Sequence changes at the interface between an antibody Fv and a DUF2917 domain-containing protein

The target is a DUF2917 domain-containing protein from an unclassified Roseateles species.

Target sequence: MNTASIDAQELALPRRGPVQHLDCEAGAAAELLVLEGRVWLTREGWLDDHFLAAGERWTVAGPARLHVSADGGDAALLALRRRSG

Starting Fv, heavy chain (HC) then light chain (LC), each numbered sequentially: VH: EVQLQQSGAELVKPGASVKLSCKASGYTFTSYNMHWVKQRPGQGLEWIGLIMPDSDKTYYNEKFKTRATLTVDKSSSTAYMQLSSLTSEDSAVYYCARGYERYYYLELGVWGTGTTVTVSS VL: QIVLTQSPALMAASPGEKVTITCSVSSSVISRLLHWYQQKSETSPKPWIYGTSNLASGVPIRFSGSGSGTSYSLTISSLEAEDAATYYCQQSDYMPWTFGGGTKLEIK

All structures here, and every gain, loss or absence of effect reported below, are computational estimates and not measurements.

1. The first trial joins two light-chain mutations, LC R32F + M95Y. In the parent sequence, Arg32 in CDR-L1 forms a salt bridge with target Glu10 and lies against target Leu77. Met95 in CDR-L3 pairs backbone to backbone with target Arg15 and covers target Gly17 and Pro18. The double mutant is computed to be strongly unfavorable, and the parent sequence stands. No reliable arrangement is modelled for either new side chain. A likely factor is that phenylalanine has no charge with which to answer Glu10.

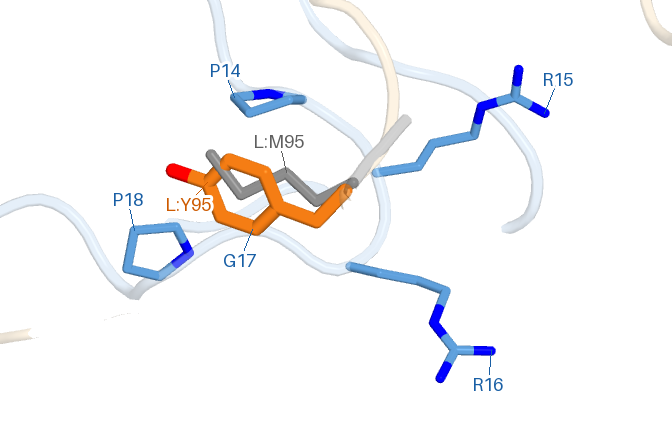
LC M95Y laid onto the earlier design's pose, with the old side chain in gray, the new one in orange and target residues Pro14 to Pro18 in blue. Throughout, dashed lines are the polar contacts of just the one model drawn; a bond that most other predictions lack is treated as absent in the text.

2. The mutations are LC I30A + D93W. Ile30 (CDR-L1) rests on target Glu36 and Ala75. Asp93 (CDR-L3) holds target Arg15 twice, through a backbone-backbone hydrogen bond and a salt bridge. Predicted affinity is much lower, so the parent sequence is kept. The model does not settle on a trustworthy placement for Ala30 or Trp93. Tryptophan cannot supply the negative charge that Asp93 offers to Arg15, which probably contributes.

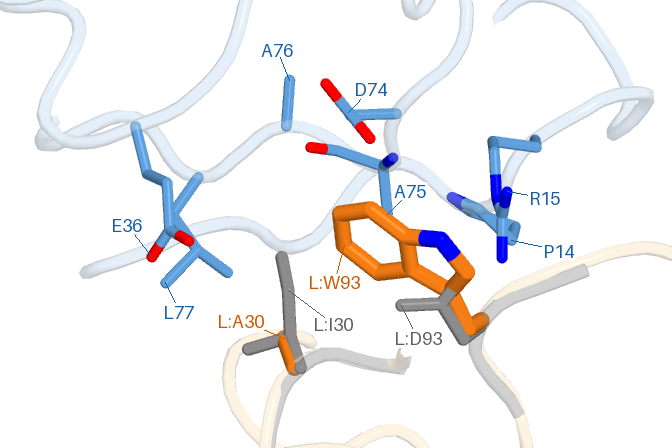
LC D93W and I30A laid onto the earlier design's pose, near target Arg15, Glu36, Ala75 and Leu77.

3. This trial combines HC E101G with LC Y94K. Glu101, in CDR-H3, has no lasting contact with the target. Tyr94, in CDR-L3, lies over target Arg15 and Arg16 and hydrogen-bonds to Arg16. The pair ranks far lower than the parent sequence, which is retained. Neither substituted residue has a dependable modelled position. Lysine would bring a positive charge up to two arginines, so repulsion is a plausible cause.

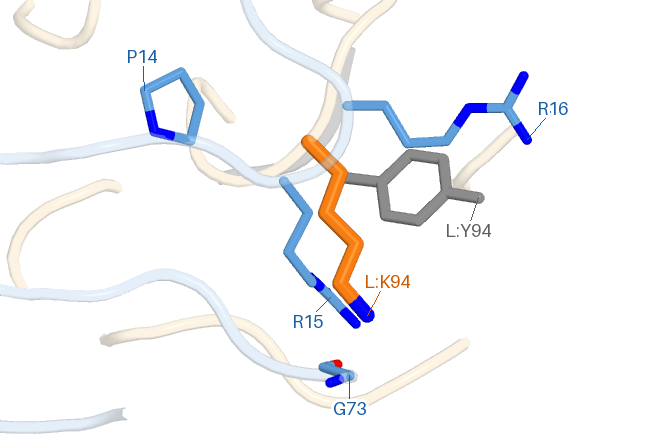
LC Y94K laid onto the earlier design's pose, with target Arg15 and Arg16 among the residues drawn.

4. Two CDR-L1 mutations are made together, LC S27H + R32G. Ser27 has only a marginal contact with target Arg15, while Arg32 makes the salt bridge to target Glu10 and covers Leu77. The variant is expected to be a much weaker binder, and the parent sequence is unchanged. Its interface is not modelled with confidence, so no new contacts can be described. Glycine has no side chain to replace the charge or the bulk of Arg32, which may account for much of the loss.

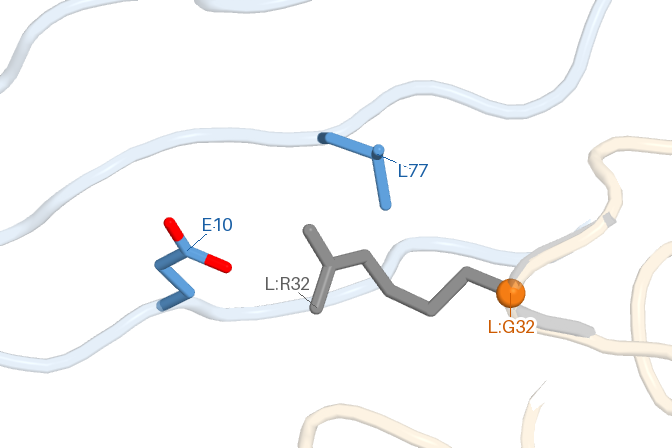
LC R32G laid onto the earlier design's pose, with target Glu10 and Leu77.

5. Three mutations are combined: HC Y59G + LC I30F + LC R32V. Tyr59 in CDR-H2 covers target Pro18; Ile30 lies on target Glu36 and Ala75; Arg32 pairs with target Glu10. The modelled interface deteriorates severely, and the parent sequence carries on. None of the three new residues can be placed reliably. Valine at position 32 is again uncharged beside Glu10, a probable contributor, though the trial cannot separate it from the other two changes.

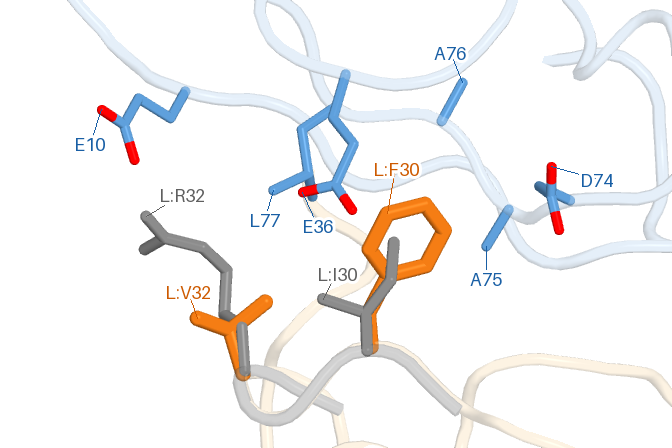
LC I30F and R32V laid onto the earlier design's pose, near target Glu10, Glu36, Ala75 and Leu77.

6. HC K57N is paired with LC Y94E. Lys57 (CDR-H2) makes only slight contact with target His21, whereas Tyr94 lies on target Arg15 and Arg16 and hydrogen-bonds to Arg16. The result is predicted to be neutral, and the parent sequence is kept. Asn57 has no lasting contact. Glu94 still covers both arginines and now forms a salt bridge with Arg15. This attraction between opposite charges may offset the loss of the tyrosine's contacts.

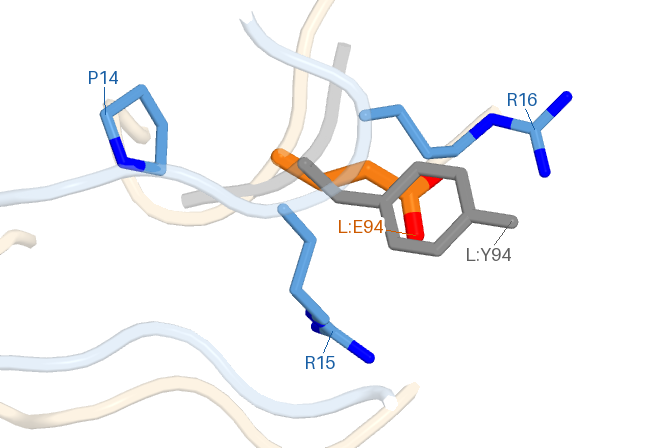
LC Y94E with target Pro14, Arg15 and Arg16.

7. The mutations are HC L106M + LC S92I. Leu106, in CDR-H3, covers target Ala12 and Pro14; Ser92, in CDR-L3, only grazes Pro14. The double mutant is computed to be highly unfavorable, leaving the parent sequence in place. No trustworthy contacts are available for Met106 or Ile92. Both are nonpolar residues facing a largely nonpolar patch, so the known contacts do not explain the size of the drop.

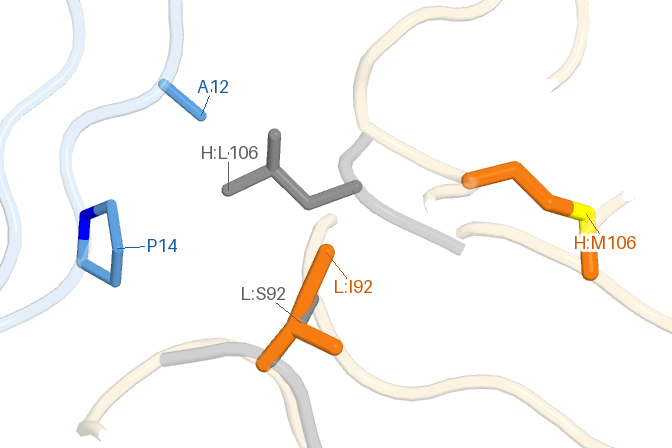
HC L106M and LC S92I laid onto the earlier design's pose, with target Ala12 and Pro14.

8. This trial carries HC Y104D + LC S27T + LC Y94Q. Tyr104 (CDR-H3) lies against target Glu10, Ser27 is at the margin near target Arg15, and Tyr94 covers target Arg15 and Arg16. Predicted affinity falls sharply, and the parent sequence remains. The new side chains have no confident placement. Aspartate at 104 would put a negative charge close to Glu10, which is a reasonable suspect among the three changes.

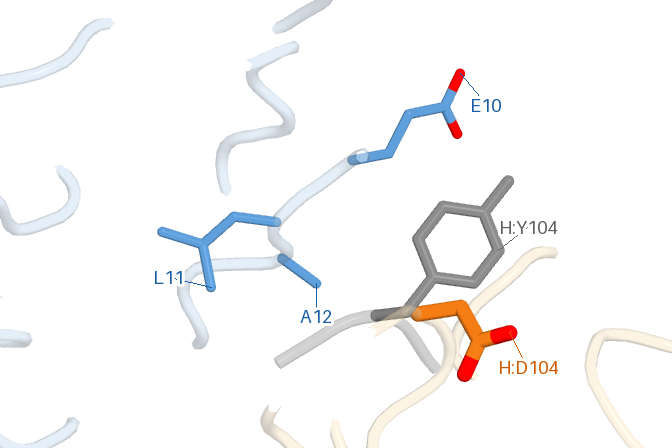
HC Y104D laid onto the earlier design's pose, with target Glu10, Leu11 and Ala12.

9. Two CDR-L1 mutations are tested, LC S27D + I30L. Ser27 has its marginal contact with target Arg15, and Ile30 rests on target Glu36 and Ala75. The variant ranks higher and becomes the parent sequence. Asp27 forms a salt bridge with Arg15, and Leu30 covers target Ala75 and Leu77. Elsewhere, HC Tyr59 gains a hydrogen bond to the backbone of target Val19, while LC Met95 gives up its contact with Pro18. The new pairing of opposite charges at Arg15 probably helps, but the separate effect of I30L is unknown.

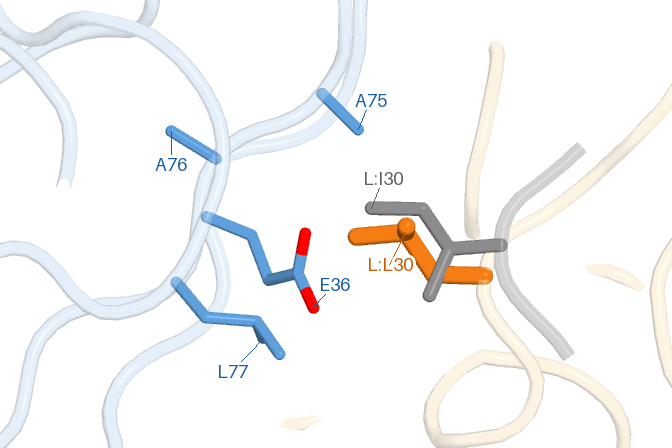
LC I30L with target Glu36, Ala75, Ala76 and Leu77.

10. The next mutations are HC R102L + LC S28G + LC Y94W. Arg102 (CDR-H3) lightly touches target Ala8 and Gln9. Ser28 (CDR-L1) hydrogen-bonds to target Arg15 through its own backbone, and Tyr94 lies on target Arg15 and Arg16. This triple mutant is expected to be a far weaker binder, and the parent sequence stays. The modelled contacts of all three replacements are too uncertain to use. Tryptophan preserves aromatic character at 94, so the contacts give no clear reason for the loss.

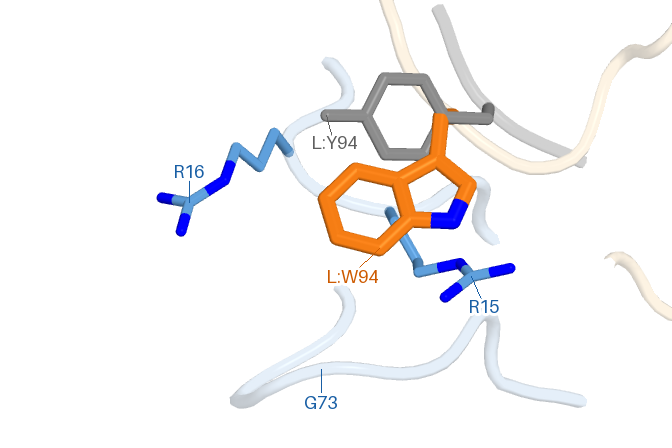
LC Y94W with target Arg15, Arg16 and Gly73.

11. HC G99T is combined with LC S92A. Gly99 in CDR-H3 has no steady contact with the target, and Ser92 only brushes target Pro14. The modelled interface improves greatly, and this variant becomes the parent sequence. Thr99 still makes no lasting contact, and Ala92 remains at the edge of Pro14. The whole pose shifts, however: HC Asp54 gains a salt bridge with target Arg65, LC Leu33 reaches Pro14, and LC Met95 moves its backbone pairing from Arg15 to Arg16. The gain may come through this shift, since the mutated residues themselves add no contacts; why they would cause it is unclear.

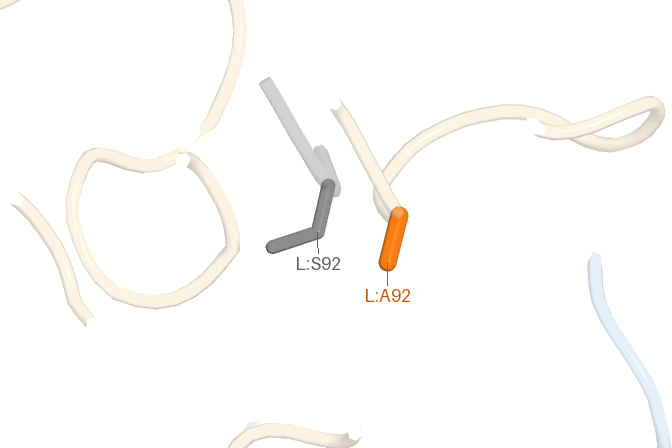
LC S92A, with no target residue close enough to be drawn.

12. The mutations are HC Y59R + LC L30Q. Tyr59 covers target Pro18 and its side chain hydrogen-bonds to the backbone of target Val19; Leu30 rests on target Ala75. The pair is computed to be very unfavorable against the parent sequence, which is retained. Neither Arg59 nor Gln30 has a reliable modelled position. Replacing an aromatic ring by a charged chain at nonpolar Pro18 is a likely cost, though Gln30 may share the blame.

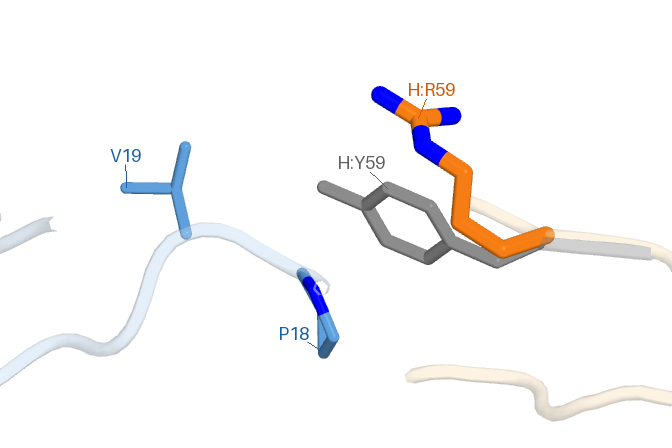
HC Y59R laid onto the earlier design's pose, with target Pro18 and Val19.

13. Two heavy-chain mutations are joined, HC Y59T + Y105V. Tyr59 has the same contacts with target Pro18 and Val19, and Tyr105 in CDR-H3 both lies on target Glu10 and hydrogen-bonds to it. Predicted affinity is much lower, and the parent sequence is unchanged. Thr59 only skims Pro18, and Val105 has no steady contact. The salt bridge between HC Asp54 and target Arg65 is also lost. Both replacements are smaller than tyrosine, and valine cannot hydrogen-bond through its side chain, which fits the loss.

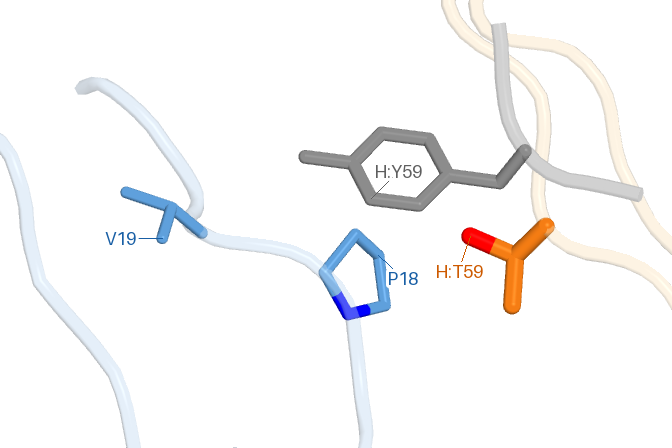
HC Y59T with target Pro18 and Val19.

14. Here HC Y59R is combined with LC L33F + Y94H. Tyr59 is in contact with target Pro18 and Val19, Leu33 (CDR-L1) covers target Ala12 and Pro14, and Tyr94 lies on target Arg15 and Arg16. The triple mutant ranks far below the parent sequence, which is kept. No dependable contacts are modelled at the three sites. The larger phenylalanine may fit poorly where leucine already meets Ala12 and Pro14, but the trial does not isolate it.

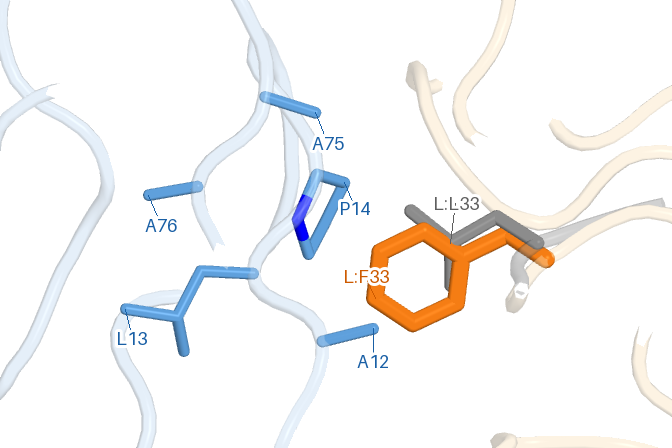
LC L33F laid onto the earlier design's pose, with target Ala12, Pro14 and Ala75 among the residues drawn.

15. The mutations are neighbors in CDR-H3, HC Y105H + L106V. Tyr105 lies on target Glu10 and hydrogen-bonds to it; Leu106 covers target Pro14. The modelled interface deteriorates by a wide margin, and the parent sequence stays in place. His105 now hydrogen-bonds to target Gln20 instead of Glu10, and Val106 has no lasting contact. HC Tyr104 also loses its backbone pairing with target Ala12. Valine is smaller than leucine, which may explain the lost cover over Pro14.

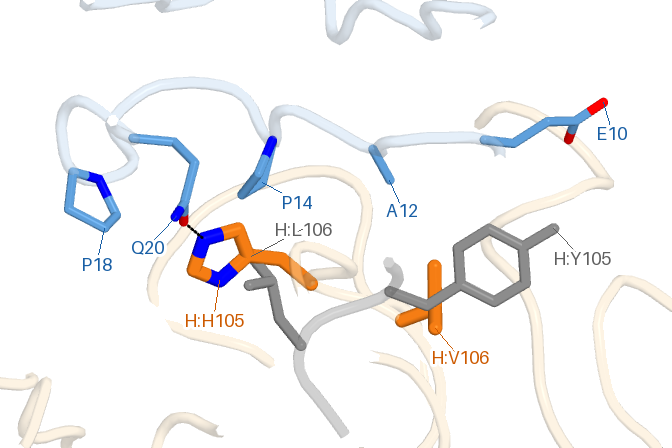
HC Y105H and L106V with target Glu10, Ala12, Pro14 and Gln20.

16. This trial tests HC Y103V + Y104V. Tyr103 covers target Leu22. Tyr104 lies on target Gln9 and hydrogen-bonds to it, and also pairs backbone to backbone with target Ala12. The double mutant is expected to be a weaker binder, and the parent sequence is retained. Val103 has no steady contact, while Val104 keeps only the backbone pairing with Ala12. The loss of two large aromatic side chains is the probable reason.

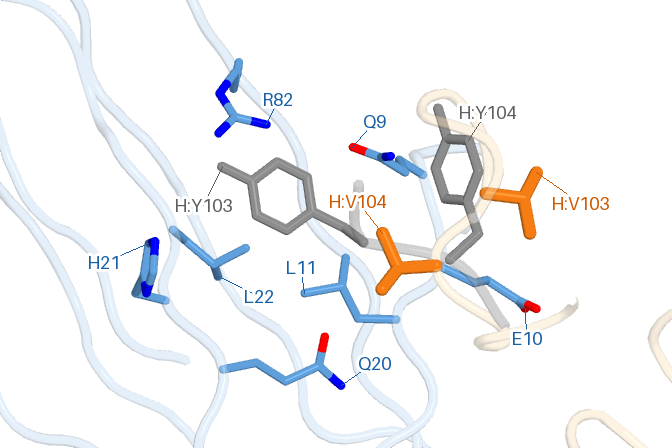
HC Y104V and Y103V with target Gln9, Leu22 and neighboring strand residues.

17. Three mutations are made together: HC R102Y + LC L30Y + LC M95E. Arg102 hydrogen-bonds to target His21 and forms a salt bridge with target Asp23, but also sits near the like charge of target Arg65. Leu30 rests on target Ala75. Met95 pairs through its backbone with target Arg16 and covers Arg16 and Gly17. The combination is computed to be favorable and becomes the parent sequence. Tyr102 now covers target Leu22, Tyr30 lies on target Glu36 and Ala75 and hydrogen-bonds to Glu36, and Glu95 keeps a backbone pairing with Arg16. LC Arg32 adds a salt bridge with Glu36. The polar and aromatic character of Tyr30 plausibly suits its mixed surroundings, although the three contributions cannot be separated.

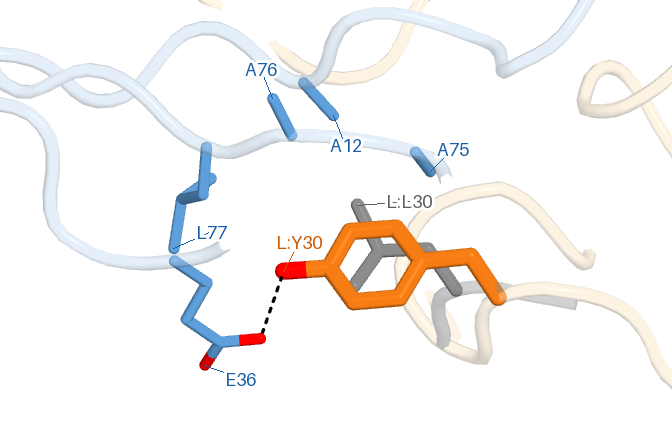
LC L30Y with target Glu36, Ala75 and Leu77 among the residues drawn.

The best design overall is the product of trial 17. It combines HC G99T + R102Y with LC S27D + I30Y + S92A + M95E, and it is predicted to be a far stronger binder than the starting Fv.

Final sequence, HC then LC: VH: EVQLQQSGAELVKPGASVKLSCKASGYTFTSYNMHWVKQRPGQGLEWIGLIMPDSDKTYYNEKFKTRATLTVDKSSSTAYMQLSSLTSEDSAVYYCARTYEYYYYLELGVWGTGTTVTVSS VL: QIVLTQSPALMAASPGEKVTITCSVSDSVYSRLLHWYQQKSETSPKPWIYGTSNLASGVPIRFSGSGSGTSYSLTISSLEAEDAATYYCQQADYEPWTFGGGTKLEIK

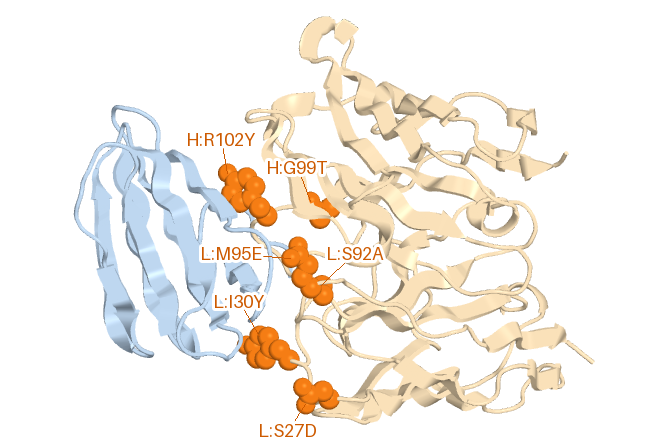
The whole final complex, with the target in pale blue, the binder in pale orange and the side chains that differ from the start as orange spheres.

What this target wants from a binder, as far as the predictions show, is charge matched to charge around a nonpolar center. Target Arg15 and Arg16 favor acidic or aromatic partners. LC Asp93 and Asp27 both form salt bridges with Arg15, and at LC 94 tyrosine and glutamate are predicted to be equivalent, whereas lysine, glutamine, histidine and tryptophan appear only in combinations with large losses. Target Glu10 favors a positive charge at LC 32: phenylalanine, glycine and valine there all accompany steep declines, always alongside other mutations.

The nonpolar surface, including target Pro14, Pro18 and Leu22, favors well-sized aromatic or aliphatic side chains from the heavy chain. Tyr59 is best left alone, since glycine, threonine and arginine all coincide with large losses. Tyr103, Tyr104, Tyr105 and Leu106 also appear to be worth keeping. At LC 30, leucine and then tyrosine occur in improved designs, while alanine, phenylalanine and glutamine occur in poor ones, so nonpolar character alone is not a sufficient guide. LC 95 accepts glutamate in a favorable combination, but tyrosine appears there in an unfavorable one.

The predictions therefore favor avoiding added positive charge beside Arg15 and Arg16, uncharged replacements for LC Arg32, and trimming of the heavy-chain tyrosines. Because every trial changes at least two positions, these lessons describe patterns across combinations, not proven effects of single residues. The large gain with HC G99T + LC S92A is a further caution, as its direct contacts do not account for it.